Researcher: A lysine on one helix of our target, a RiboL-PSP-HEPN domain-containing protein from Gammaproteobacteria, faces acidic side chains of a nanobody.

The target is: MILKLSNYHSVLYCATDPNRPIEKEAIAKGIELNVDDLKLAKILKECDKHLQRINEAYSDMTAFMLLTSDKYENLSKDEVQALDQYLFRFTKLQDAMGEKLFKALLGKFAENTDRLSFLDVIKKLEKYIALDIANEWHDLRKIRNQLAHEYEDDPIGMANSINLIYAKKAVIGSIYLAIKTKCDEIFSV

The starting nanobody is: QVQLVESGGGLVQAGDSLRVSCAGSGFEFDMYAMGWFRQAPGKEREFVASIRFSGKTNYADSVRGRFTISRDNAESMMYLQMNSLKPEDTAVYYCAAGPEFLRSLRRPEDYTYWGQGTQVTVSS

Predicted structure:
Amino acid sequence: MILKLSNYHSVLYCATDPNRPIEKEAIAKGIELNVDDLKLAKILKECDKHLQRINEAYSDMTAFMLLTSDKYENLSKDEVQALDQYLFRFTKLQDAMGEKLFKALLGKFAENTDRLSFLDVIKKLEKYIALDIANEWHDLRKIRNQLAHEYEDDPIGMANSINLIYAKKAVIGSIYLAIKTKCDEIFSV
Amino acid sequence: QVQLVESGGGLVQAGDSLRVSCAGSGFEFDMYAMGWFRQAPGKEREFVASIRFSGKTNYADSVRGRFTISRDNAESMMYLQMNSLKPEDTAVYYCAAGPEFLRSLRRPEDYTYWGQGTQVTVSS
Repeated sequence: MILKLSNYHSVLYCATDPNRPIEKEAIAKGIELNVDDLKLAKILKECDKHLQRINEAYSDMTAFMLLTSDKYENLSKDEVQALDQYLFRFTKLQDAMGEKLFKALLGKFAENTDRLSFLDVIKKLEKYIALDIANEWHDLRKIRNQLAHEYEDDPIGMANSINLIYAKKAVIGSIYLAIKTKCDEIFSV
Repeated sequence: QVQLVESGGGLVQAGDSLRVSCAGSGFEFDMYAMGWFRQAPGKEREFVASIRFSGKTNYADSVRGRFTISRDNAESMMYLQMNSLKPEDTAVYYCAAGPEFLRSLRRPEDYTYWGQGTQVTVSS
């Protein structure tokens, strides 16, 4: 038997250069890719990058977190840059997971997600990959909605919302990594 | 490079206490559930205890009340305090890290990263 990488692992092998699209790397390496595995791998590569940037920004923030309203109003330029990167990447990871990753994964189980509600997507995901994430994901959505309604002229509300999302780094990261681990296990063949 | 390194194993007498430790590196320790497994010669690797990043614990029935699992996320450390040791506790003890939000953390396949193990021997 000729030993071959699974199509999923072949896509991961092609995803080693962050500056090059997976398709171009596959062509350069002479690898044919399944469309569904390519879609999933592209989403995972995007999520990996967001998590990497979250972790880097978080490390830069530990020296000045948590915020009071006074500290929020007196953040240095470098502190603002770290905070903005954290919030941007947190939001991007959450969006990529909720809008793309969960649905792409359900598609691998032959589910049609076009007509599923958000709750139905989460319930099916938990069933297929034996996760228990619904309550934590709901909390993340509430915090994201709270932050989206804050205004720059309310430093108390902004500081509180930022402190909440800062406290959720481990939660969003853990949800993503659990899903990624299951993708690797289920589709490694 | 993900590494889990156990330490603190050794030879003790029945009834003694022993504390084994696990140091984690190369991954975001605070995003993972952690567990202890053990394997006696000729037996399958069996669950001992797990601890979620929140601190929630679970124990095998054979060790409940005698063993205590704990973690220090700031230092990337996990511990197993083993009291009232018995000869049947003799095994290689393995540290493991796995996804937090699995419904069950009792099976070896629930865990992604593994240490090399530390020998615990309990003489009668």

Modeller: All structures and binding effects here are predictions from modelled interfaces, not measurements. Numbering runs sequentially along each chain, without an antibody scheme.

Researcher: In CDR1, E28 touches target N55 and forms a salt bridge with that lysine, K169. M31 lies against target L51, K169, A170, G173 and L177, and CDR3's L102 against target L131. Do E28T, M31E and L102I together increase binding, decrease it or leave it unchanged?

Modeller: Predicted binding decreases, and no reliable pose emerges. Losing the salt bridge or putting a charge on a largely nonpolar patch could be responsible.

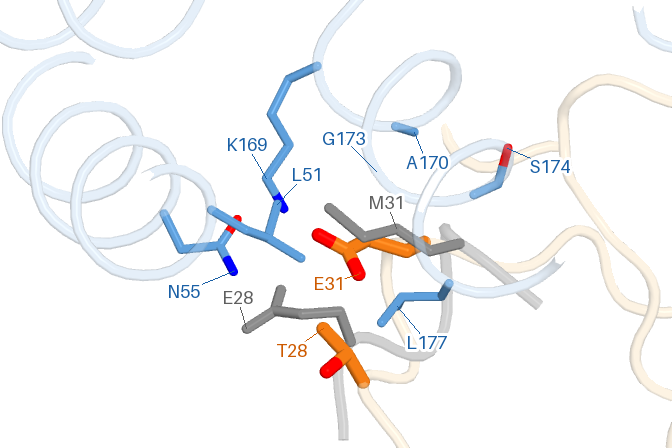
M31E and E28T near target L51, N55 and K169, with old side chains gray, new ones orange and target residues blue. Throughout, dashed lines are the polar contacts of just the one model drawn; the text counts only contacts that most of the models share.

Researcher: In CDR3, E100 grazes target S174. F101 contacts target I133, E136, S174 and I175, and hydrogen-bonds to D132, backbone to backbone. Would E100Y with F101Y bind better or worse?

Modeller: Far worse in the prediction, with no dependable pose. Two tyrosines may crowd this stretch.

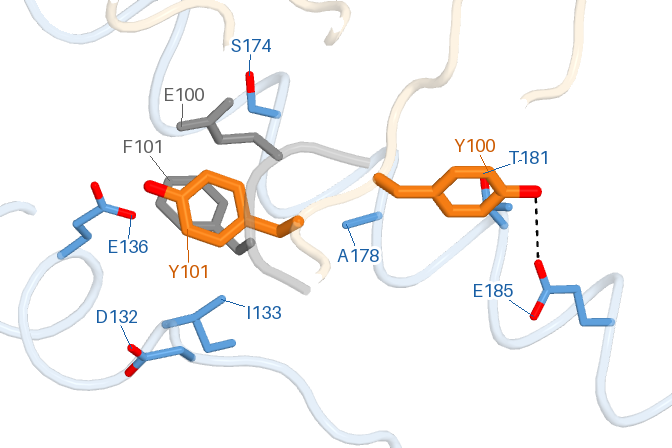
F101Y and E100Y near target D132, E136 and S174.

Researcher: CDR2's F53 rests on target V171 and S174. Predict target engagement for F53W with F101Y.

Modeller: Probably weaker, and the placement is uncertain. Both replacements enlarge rings already touching the target. Both tyrosine 101 variants lose ground, though neither isolates it.

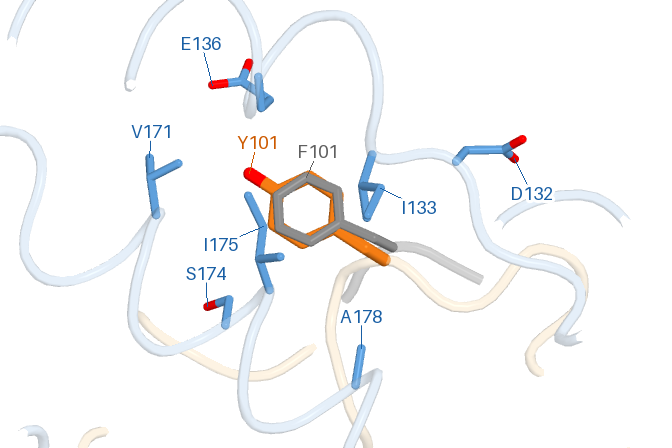
F101Y near target I133, E136 and I175.

Researcher: Classify F101W alone, at that same spot by target I133 and I175.

Modeller: Computed binding decreases sharply, without a trustworthy pose. The space between the target's loop and helices is probably too tight for tryptophan.

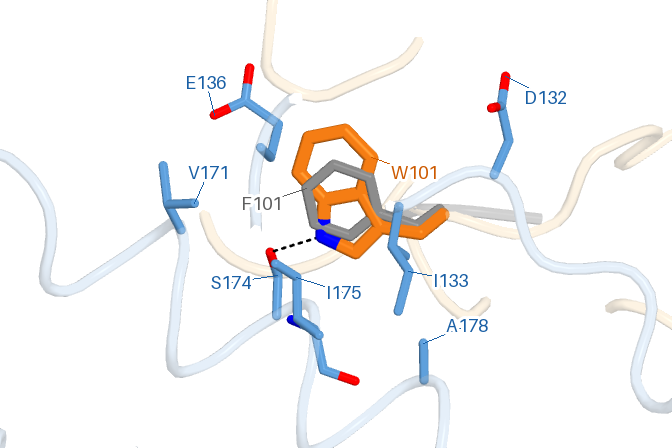
F101W near target I133, E136 and I175.

Researcher: CDR1's D30 also forms a salt bridge with target K169. Is D30W worth ordering?

Modeller: It is expected to bind worse, and its pose is unresolved. The cost could come from the added bulk, the lost charge or both.

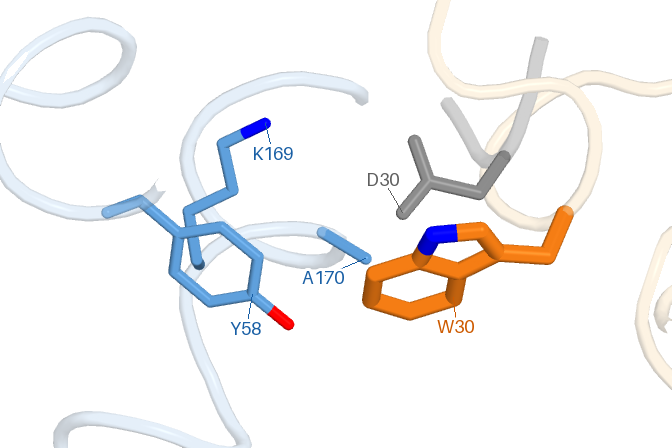
D30W near target Y58, K169 and A170.

Researcher: CDR3's R103 lies on target A130 and hydrogen-bonds to the backbone of E126, A130 and L131. What follows from R103E with D30G and F101I?

Modeller: Probably much weaker engagement, with no convincing pose. The lysine pairing, the aromatic packing and the arginine change at once, so I cannot divide the blame.

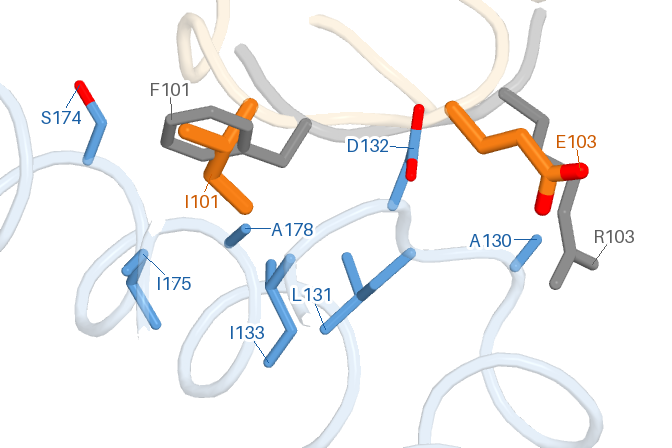
F101I and R103E near target A130, L131, D132 and I133.

Researcher: How would you classify R103E by itself?

Modeller: Predicted binding decreases, again without a settled pose. Arginine can donate hydrogen bonds to backbone carbonyls, whereas glutamate's side chain cannot, and it may be repelled by target E126 and D132.

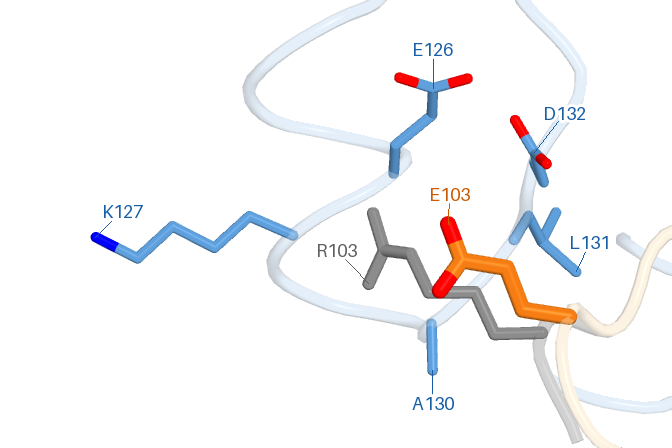
R103E laid onto the earlier design's pose, near target E126, A130 and D132.

Researcher: L102 touches only target L131. Does L102F bind better or worse than the running best?

Modeller: Better; modelled binding improves, and this becomes the running best. The ring keeps L131 and reaches target A178, T181 and K182, while F101 gains target V171. The larger hydrophobic group seems to span from the target's loop to its helix.

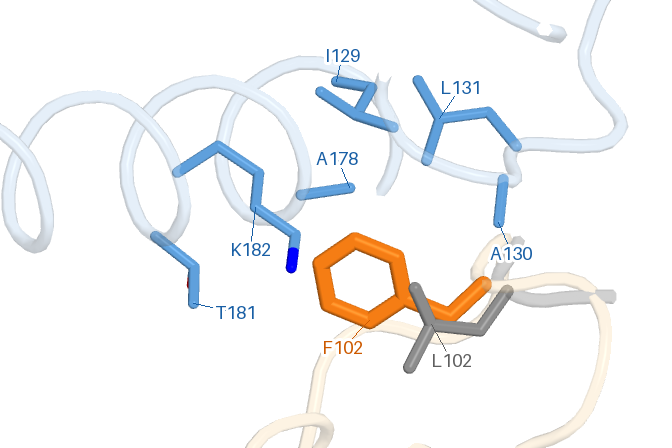
L102F near target L131, A178, T181 and K182.

Researcher: M31 now contacts target A170, G173 and L177, with a backbone hydrogen bond involving S174. CDR3's T112 brushes target T181. Predict the consequence of M31Y with T112I.

Modeller: Probably stronger engagement, so both are carried forward. Y31 covers target L51, K169, A170, G173 and S174, and hydrogen-bonds to N55. Glycine and alanine leave a low patch on the helix that plausibly suits a flat ring. I112 still only skims T181, so the contacts point to the tyrosine, but no variant separates the two.

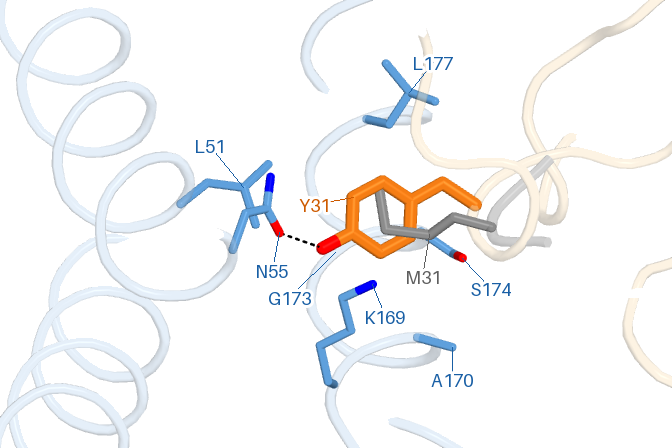
M31Y near target L51, N55, K169 and G173.

Researcher: E100 now rests on target S174, F101 sits by target I133, E136 and I175, and F102 spans target L131 to K182. Classify E100M, F101Q and F102L together.

Modeller: Predicted binding increases, and all three enter the running best. Q101 keeps the backbone bond to target D132 and adds hydrogen bonds to E136 and S174. M100 stays on S174, L102 retreats to L131, and R103 loses its bonds to target A130 and L131. The glutamine's new bonds may outweigh those losses, though this variant alone cannot show that.

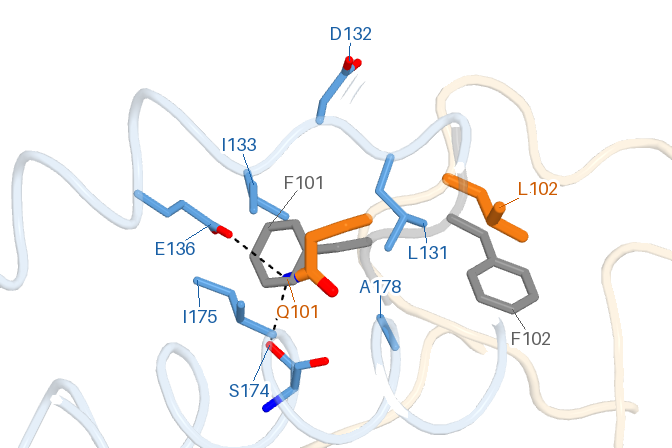
F101Q and F102L near target L131, D132, E136 and S174.

Researcher: F53 now touches just target A170. Should I order F53M?

Modeller: It is predicted to bind far worse, with no credible pose. So small a contact does not explain that; perhaps the ring also supports the nanobody's own loops.

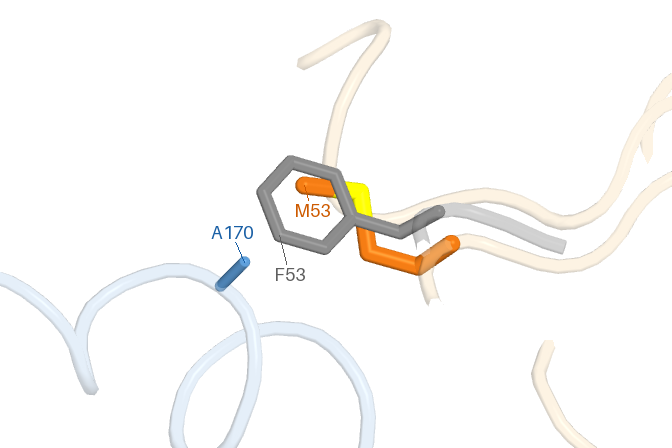
F53M laid onto the earlier design's pose, near target A170.

Researcher: Y31 lies along the target helix and bonds to N55, neighbouring Y32 touches target L177, and L102 touches target L131. What do you expect from Y31F, Y32W and L102F?

Modeller: Probably much weaker engagement, and the pose is unreliable. Phenylalanine at 31 lacks the hydroxyl for N55, and tryptophan may crowd L177. L102F helps in the earlier prediction, but that need not transfer to this altered CDR3.

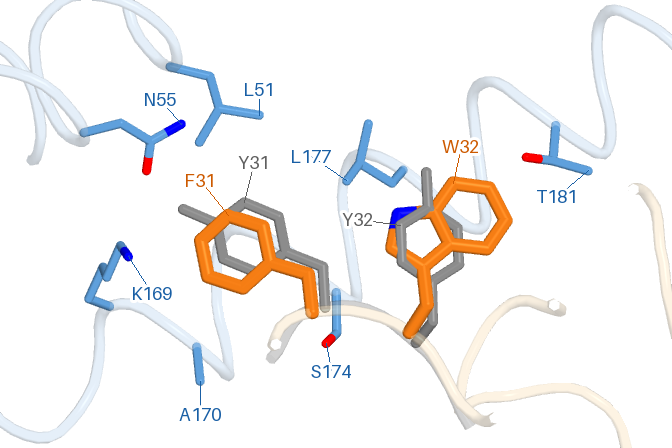
Y31F and Y32W near target N55, K169 and L177.

Researcher: E28 still pairs with target K169, which Y31 also contacts. Classify E28Y with Y31R.

Modeller: Computed binding decreases greatly, leaving no clear pose. Removing an acid and adding a positive charge beside the lysine is a plausible cause, as is losing the ring at 31.

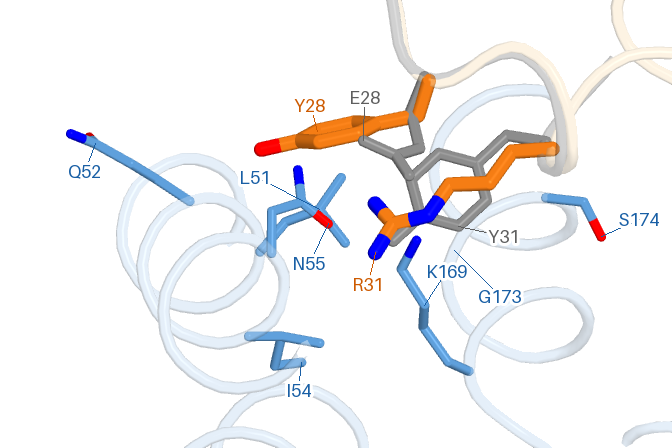
Y31R and E28Y laid onto the earlier design's pose, near target L51, N55 and K169.

Researcher: D30 now only grazes target K169 and A170. Would D30N be better or worse?

Modeller: Better in the prediction, and it joins the running best. N30 hardly reaches A170, so contacts do not explain the gain. The charge seems dispensable here, which suggests that bulk is the trouble with D30W, albeit in a different background.

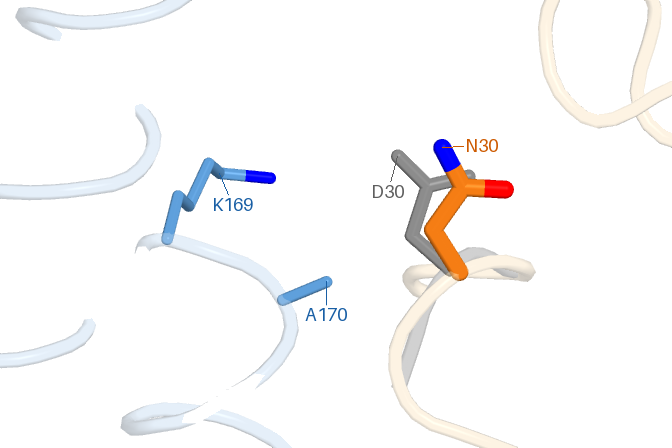
D30N near target K169 and A170.

Researcher: Q101 nestles among target L131, I133 and I175, bonding to D132, E136 and S174. Predict the consequence of Q101F.

Modeller: Probably weaker engagement, so glutamine stays. Phenylalanine keeps the backbone bond and much of the packing, but loses the hydrogen bonds to E136 and S174. This isolates position 101 and suggests that the pocket rewards a slim polar side chain.

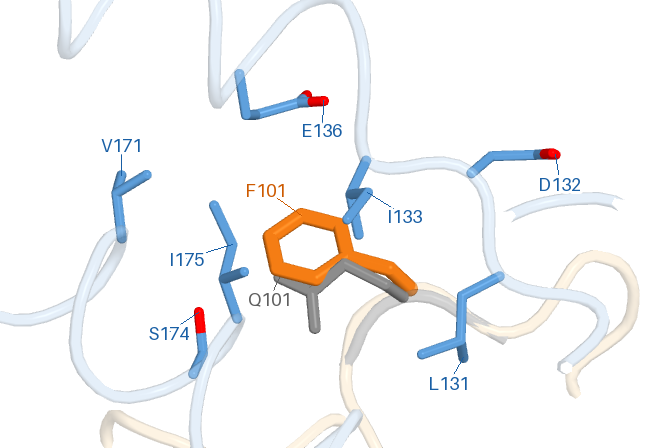
Q101F near target D132, E136, S174 and I175.

Researcher: Which design is best overall?

Modeller: The D30N variant, which also carries M31Y, E100M, F101Q and T112I, with leucine restored at 102. Its modelled interface is confident, and its predicted binding is far better than the start's.

Its sequence is: QVQLVESGGGLVQAGDSLRVSCAGSGFEFNYYAMGWFRQAPGKEREFVASIRFSGKTNYADSVRGRFTISRDNAESMMYLQMNSLKPEDTAVYYCAAGPMQLRSLRRPEDYIYWGQGTQVTVSS

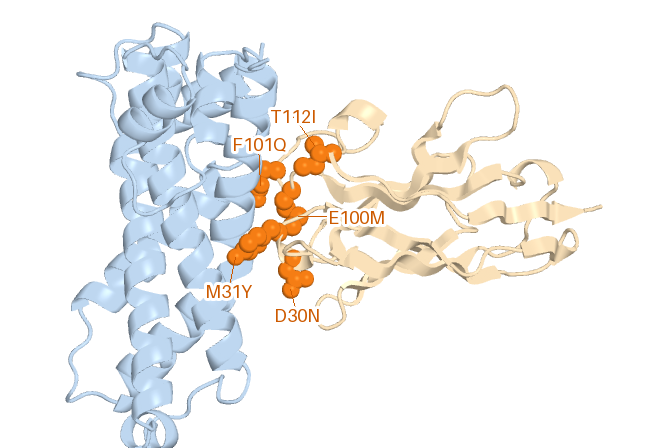
The final complex, with the target pale blue, the binder pale orange and side chains that differ from the start as orange spheres.

Researcher: What does this target want from a binder?

Modeller: In CDR1, the predictions favor an acid at 28 facing target K169, and tyrosine at 31 lying over G173 and bonding to N55 and K169. Both positions are only ever changed in combination, so that advice is tentative. Position 30 does best with a small neutral amide, and CDR2 prefers phenylalanine at 53.

In CDR3, they favor glutamine at 101, bonding to target E136 and S174 while its backbone meets D132. They also favor arginine at 103, which ends up bonding to the backbone of target E126 and forming a salt bridge with D132. Position 102 suits a hydrophobic side chain against target L131, with the best size apparently depending on its neighbours. Y32, P99 and I112 add packing along the target helix from L177 to T181.

The predictions argue against tryptophan at 30 or 101, methionine at 53 and an acid at 103, and, less certainly, against a charge at 31 or tyrosine at 101.